Designing a minibinder for an AlpA family phage regulatory protein

How can a small helical protein fit a surface that is both oily and positively charged? The target, an AlpA family phage regulatory protein from Hyphomicrobiales, poses this problem with a site where a tryptophan and other nonpolar side chains lie among arginines.

Target sequence: MENAVSEAVPTETVSFCSIAETCEITSLSRPTIWRLVRDGTFPRPVALTDRRNAFVRSEVNAWLRERIESRSAPVDA

Starting binder, 90 residues: QEEEEEEEDLREFERIIADASPEERRRLRVMFLEVMDLVRGLARQEGGERLLNAALFDYEEEVLPGMEIFRRFRRLMSRRWRRIRRRAQQ

Computed backbone of the complex, before any changes:
Amino acid sequence: MENAVSEAVPTETVSFCSIAETCEITSLSRPTIWRLVRDGTFPRPVALTDRRNAFVRSEVNAWLRERIESRSAPVDA
Amino acid sequence: QEEEEEEEDLREFERIIADASPEERRRLRVMFLEVMDLVRGLARQEGGERLLNAALFDYEEEVLPGMEIFRRFRRLMSRRWRRIRRRAQQ
């Protein structure tokens, strides 16, 4: 009898966040998200189709992690 | 000068939405104000047109303005983008 032993850790899964989902997980408003993208302080969206854009979940999570890490550092002028 | 241009953009926007319902007009006016602010910053940077288009399609999905209104609105915002872009390159 053998418990399932999976092979090596699966490769990274790419997933996207809609604009609405991005607002939810960051607690930011939609216009704020677009202003941060404009200012270069938030990851740029990816074009999925001619009319549809989304953010990369790992990039949004990295942005959130940076914000958390900045909380612990002295605030620069 | 810039205030006059913004007043003209507002007048044109109000003409674009004149036949929409009161509820639709309320949502469309919020969209107008938010995008007007975005265009000012985006016109001064590389890749700003692509970002403007991304934002415009995002607003279309949220607001659901109707195809004709949205097309005219995009044209209006693109024209504002080009005016600000030209001034920034002088």
């Amino acid at each position: 009898m053998e418990n399932a032993v999976s092979e090596a850790v699966p490769t990274e899964t790419v997933s996207f966040c809609s604009i609405a989902e991005t607002c939810e997980i960051t607690s930011l408003s939609r216009p704020t998200i677009w202003r941060l993208v404009r200012d270069g302080t938030f990851p740029r969206p990816v074009a999925l189709t001619d009319r549809r854009n989304a953010f990369v979940r790992s990039e949004v999570n990295a942005w959130l992690r940076e914000r958390i890490e900045s909380r612990s550092a002295p605030v620069d002028a | 000068q810039e205030e006059e241009e913004e007043e003209e953009d507002l007048r044109e926007f109000e003409r674009i939405i004149a036949d929409a319902s009161p509820e639709e007009r309320r949502r469309l006016r919020v969209m107008f104000l938010e995008v007007m602010d975005l265009v000012r910053g985006l016109a001064r940077q590389e890749g700003g047109e692509r970002l403007l288009n991304a934002a415009l399609f995002d607003y279309e999905e949220e607001v659901l303005p109707g195809m004709e209104i949205f097309r005219r609105f995009r044209r209006l915002m693109s024209r504002r983008w080009r005016r600000i872009r030209r001034r920034a390159q002088q």

All structures and outcomes here are computed predictions, and none has been confirmed by experiment. Each mutant is compared with the parent, the best design so far, and its swaps carry forward only if it ranks higher. Swaps are always in the binder.

Problem: L42 in helix 2 rests against target R38, and A54 in helix 3 against target W34 and N53. What do L42→Y and A54→D do together?

Solution: The mutant ranks lower and has no reliable pose. Added bulk or a poorly placed charge could be responsible, but the swaps cannot be judged separately.

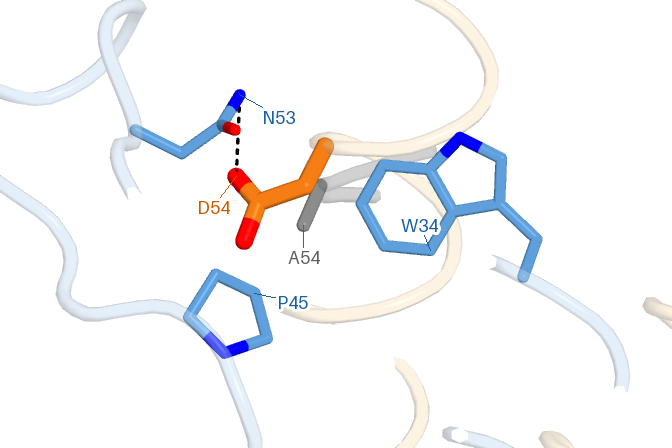
A54→D near target W34, P45 and N53, with the old side chain gray, the new one orange and target residues blue. Only one of the repeated predictions is pictured each time, with dashes for its possible hydrogen bonds; the text counts only contacts that most of the models share.

Problem: A55 in helix 3 touches target W34, while loop residue E68 has no steady target contact. How do A55→V and E68→P fare?

Solution: The pair is predicted to be advantageous, and both swaps enter the parent. V55 still meets target W34, and P68 stays off the target. Valine may cover the ring better, or proline may stiffen the loop.

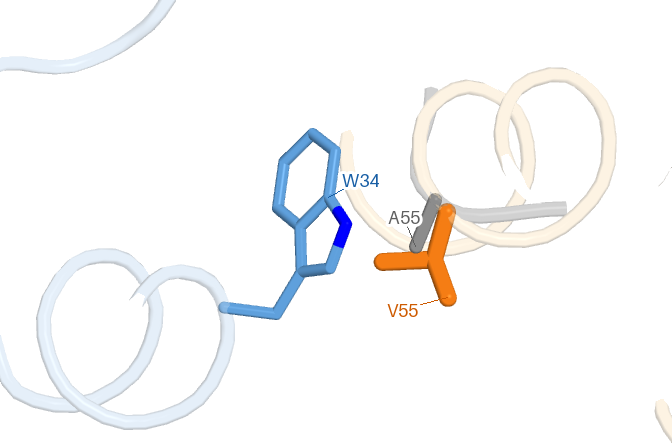
A55→V beside target W34.

Problem: L42 lies against target R38, and V55 against target W34. What follows from L42→E with V55→W?

Solution: Predicted binding is far weaker, with no dependable pose. Tryptophan may be too large here, or glutamate may remove useful nonpolar contact.

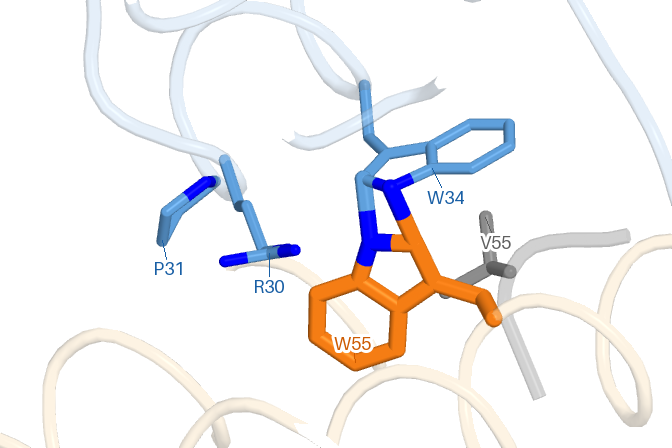
V55→W near target R30, P31 and W34.

Problem: F57 in helix 3 leans on target R51. What does F57→N do?

Solution: The swap is predicted to be tolerated, with little change in rank. N57 also touches target R51, suggesting that this contact needs no aromatic ring.

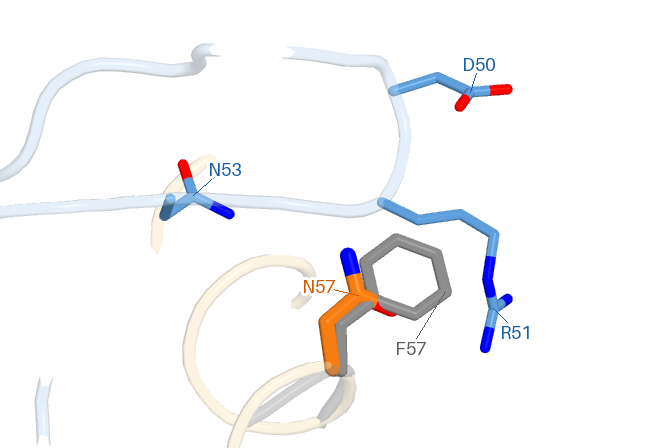
F57→N near target D50, R51 and N53.

Problem: A54 sits against target W34 and N53. How does A54→N compare with the parent?

Solution: It ranks far lower, although N54 keeps the target W34 contact and hydrogen-bonds to target N53. The space probably suits a methyl group better than a larger amide, which is also costly to strip of water.

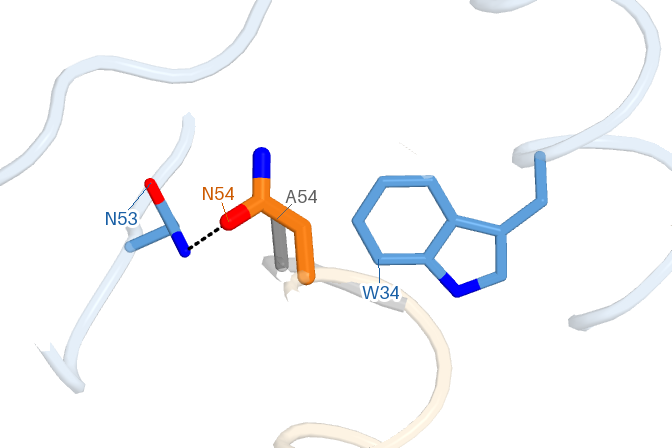
A54→N beside target W34 and N53.

Problem: W81 in helix 4 makes no lasting contact with the target. What is the effect of W81→Y?

Solution: This mutant ranks higher and becomes the parent. Y81 makes no lasting contact either, so the interface contacts do not explain the gain.

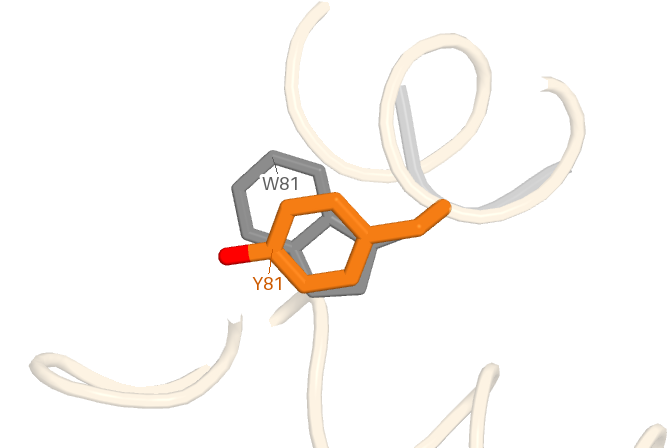
W81→Y, with no target residue near enough to draw.

Problem: In the parent, Y59 of helix 3 lies against target R30. What happens with Y59→D?

Solution: The swap is expected to reduce affinity greatly, and no trustworthy pose emerges. An opposite charge apparently cannot replace the broad surface that tyrosine offers the arginine.

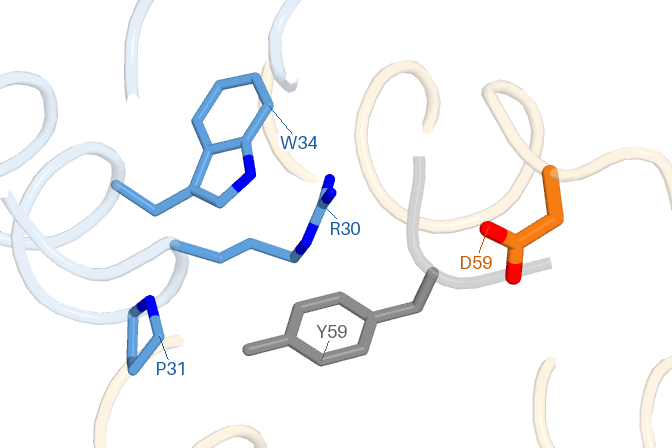
Y59→D laid onto the parent's pose, near target R30, P31 and W34.

Problem: F57 touches target R51, and Y59 touches target R30. How does F57→K with Y59→W rank?

Solution: It ranks far lower. K57 still meets target R51, but W59 has no steady contact, and binder D58 loses its close packing with target R30. The larger ring may fit poorly, lysine may repel target R51, or both.

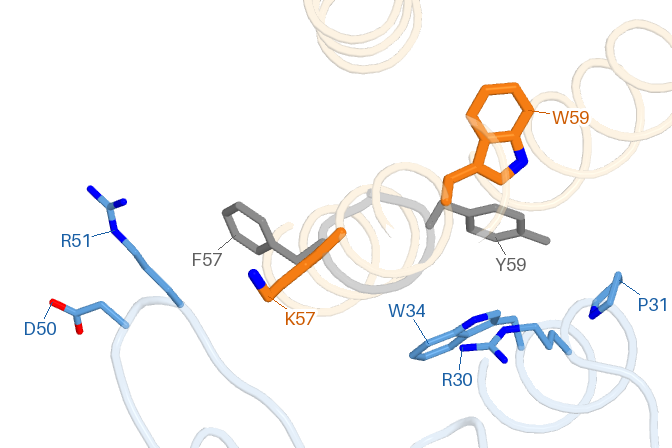
F57→K and Y59→W near target R30, W34 and R51.

Problem: D37 in helix 2 forms a salt bridge and a backbone hydrogen bond with target R38. What does D37→W change?

Solution: The mutant is predicted to bind more weakly. The backbone bond survives but the salt bridge goes, so the negative charge probably matters.

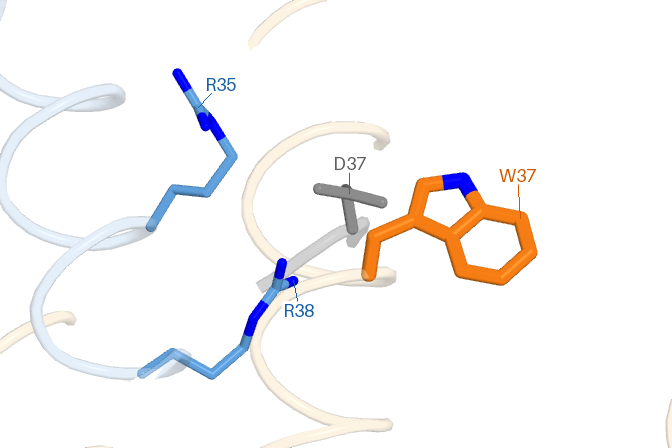
D37→W beside target R35 and R38.

Problem: E6 in helix 1 has no steady target contact, and F57 meets target R51. What comes of E6→D with F57→N?

Solution: The rank is about the same. N57 touches target R51 and hydrogen-bonds to the backbone of target D50, without evident benefit, while D6 stays out of contact.

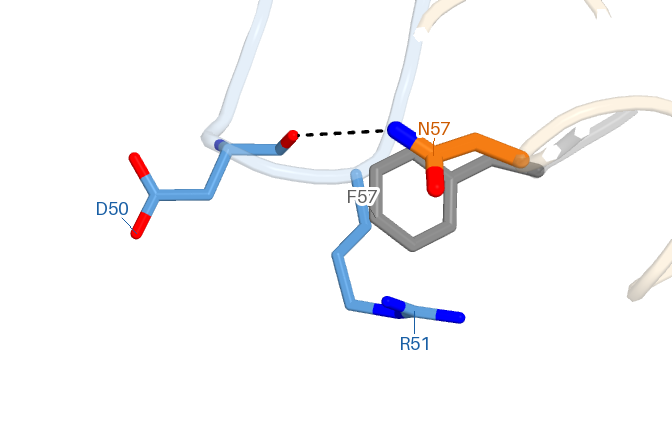
F57→N beside target D50 and R51.

Problem: L51 in helix 3 nestles against target V37, R44 and P45. How does L51→F fare?

Solution: It is predicted to be very damaging. F51 keeps target V37 but trades target R44 and P45 for W34 and R38, suggesting that the rigid ring cannot sit where leucine does.

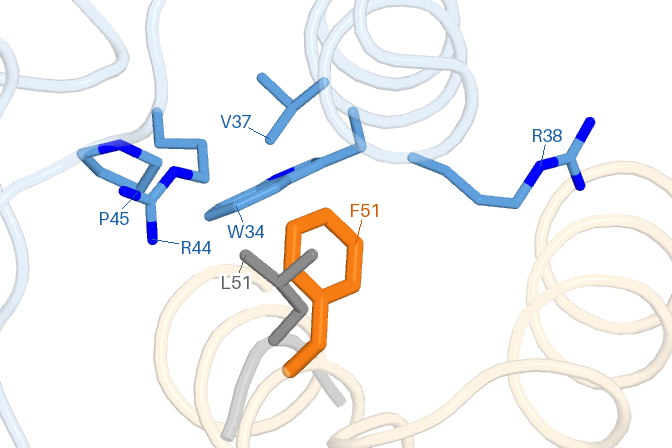
L51→F among target W34, V37, R38, R44 and P45.

Problem: F57 rests on target R51. What does F57→N alone do now that the parent carries Y81?

Solution: Again it is predicted to be tolerated. N57 keeps the contact, and binder R50 no longer sits close to the like charge of target R44, with no apparent gain.

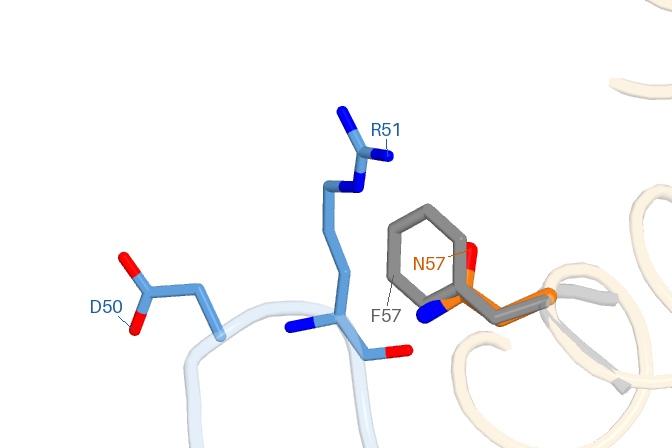
F57→N next to target D50 and R51.

Problem: Neither E6 nor L10 in helix 1 steadily touches the target. What about E6→D with L10→R?

Solution: The mutant ranks about level with the parent, and neither new residue engages the target. Elsewhere, binder L38 gains contact with target R38, while binder Y59 loses target R30. That contact may therefore be only part of tyrosine's role.

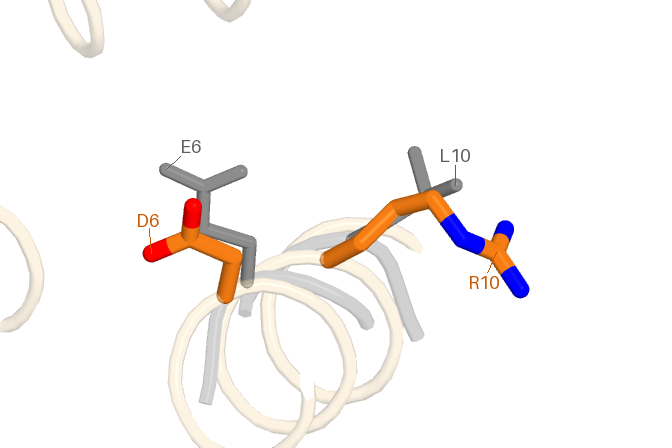
E6→D and L10→R, with no target residue close enough to show.

Problem: F57 contacts target R51, while I69 in helix 4 has no stable target contact. How do F57→N and I69→N compare with the parent?

Solution: Predicted binding is essentially unchanged. N57 meets target R51 and hydrogen-bonds to the target D50 backbone, and N69 stays off the target. Both positions seem to accept a polar amide.

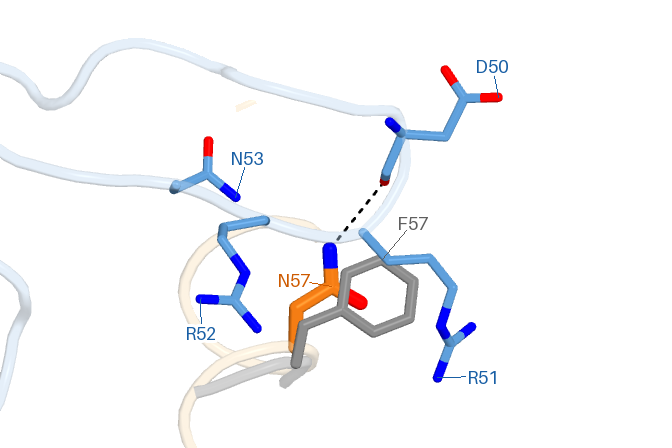
F57→N near target D50, R51, R52 and N53.

Problem: E7 in helix 1 makes no steady target contact. What does the charge reversal E7→R do?

Solution: The rank hardly moves, probably because R7 also lies outside the interface.

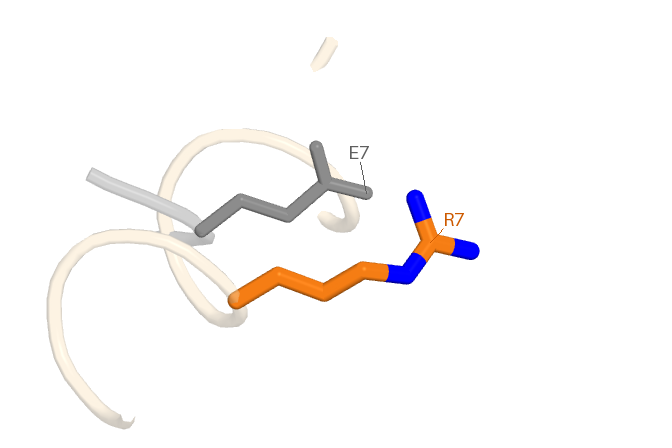
E7→R, with no target residue within drawing range.

Problem: A54 touches target W34 and N53. What is expected of A54→L?

Solution: It is expected to reduce affinity sharply. L54 keeps target W34 but loses N53, and binder D58 loses its packing against target R30. Since polar asparagine and nonpolar leucine both fare badly, size is the likely limit.

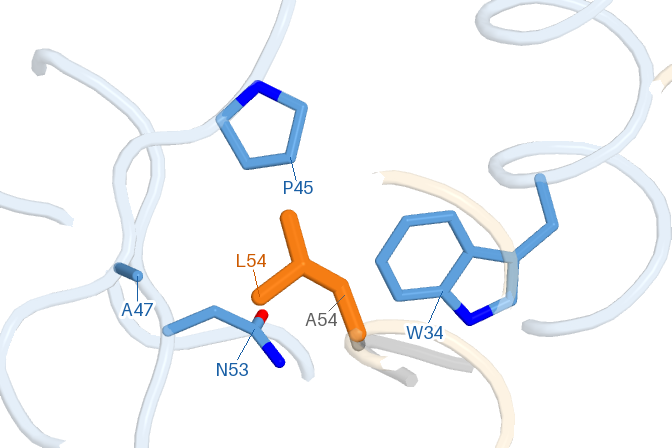
A54→L near target W34, P45, A47 and N53.

Problem: Loop residue Q45 lies against target R38 and hydrogen-bonds to its backbone. How does Q45→E rank?

Solution: It ranks lower, and E45 only grazes target R38. Glutamate lacks glutamine's hydrogen-bond donor, a loss that probably outweighs any charge attraction.

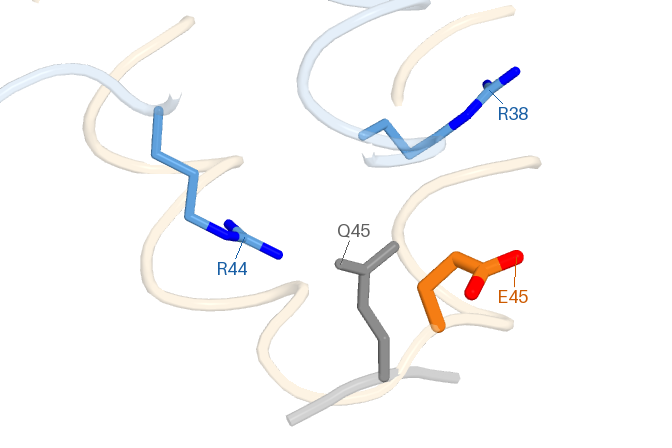
Q45→E near target R38 and R44.

Problem: L38 in helix 2 contacts target W34 and R35. What follows from L38→M?

Solution: The mutant is predicted to bind more weakly, even though M38 adds target R38 and binder L51 gains target W34. The contacts do not explain this, though methionine's flexibility may carry a cost.

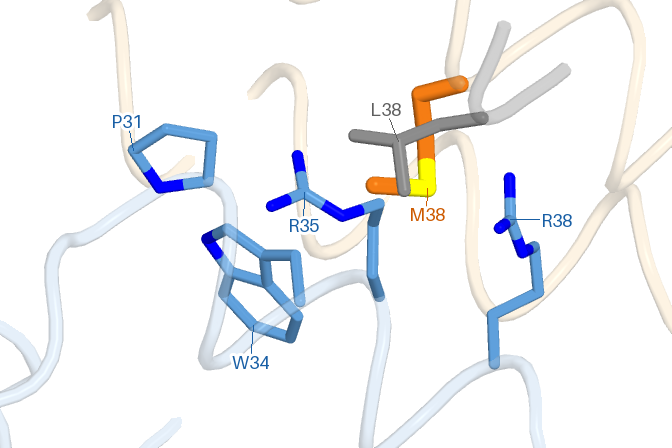
L38→M among target P31, W34, R35 and R38.

Problem: L38 touches target W34 and R35. D58 in helix 3 sits against target I19, R30 and W34, with a salt bridge to R30 and a hydrogen bond to W34. What do L38→K and D58→N do?

Solution: Together they are predicted to be very damaging, leaving no reliable pose. Lysine brings positive charge toward arginines and asparagine cannot form the salt bridge, so either could be responsible.

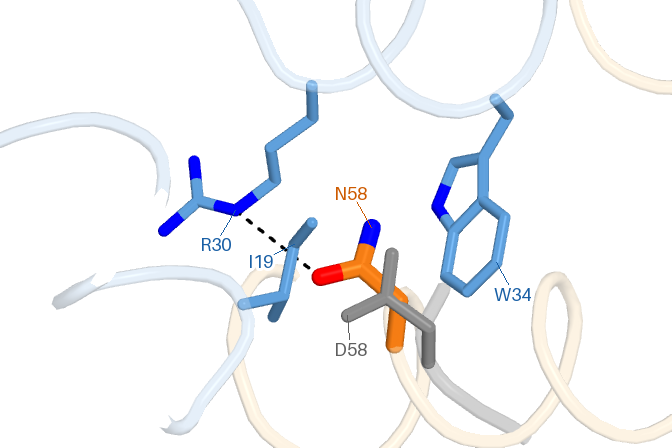
D58→N near target I19, R30 and W34.

The best design overall carries A55→V, E68→P and W81→Y. It ranks far higher than the start, and its interface is predicted with moderate confidence.

Final sequence: QEEEEEEEDLREFERIIADASPEERRRLRVMFLEVMDLVRGLARQEGGERLLNAVLFDYEEEVLPGMPIFRRFRRLMSRRYRRIRRRAQQ

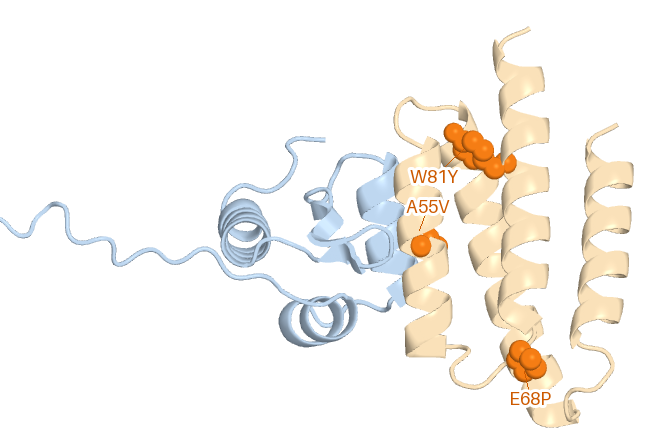
The final complex, with the target pale blue, the binder pale orange and side chains that differ from the start as orange spheres.

The predictions favor a closely fitted nonpolar patch on binder helices 2 and 3. L38, A54 and V55 surround target W34, L51 meets target V37, R44 and P45, and L42 rests on target R38. Leucine is preferred to methionine at 38 and to phenylalanine at 51, and position 54 should stay small. The support for V55 and L42 comes only from paired swaps.

Around this patch, the predictions favor specific partners for the target's arginines: acidic D37 and the Q45 amide for target R38, and tyrosine at 59 beside target R30. Binder D58 links target R30 and W34 and looks worth keeping acidic, though it is never swapped alone. Binder position 57 accepts asparagine, and the tested helix 1 positions are forgiving. The models argue against adding bulk around target W34, and against introducing an acid merely because an arginine is nearby, especially at the cost of a fitted ring or a backbone hydrogen bond.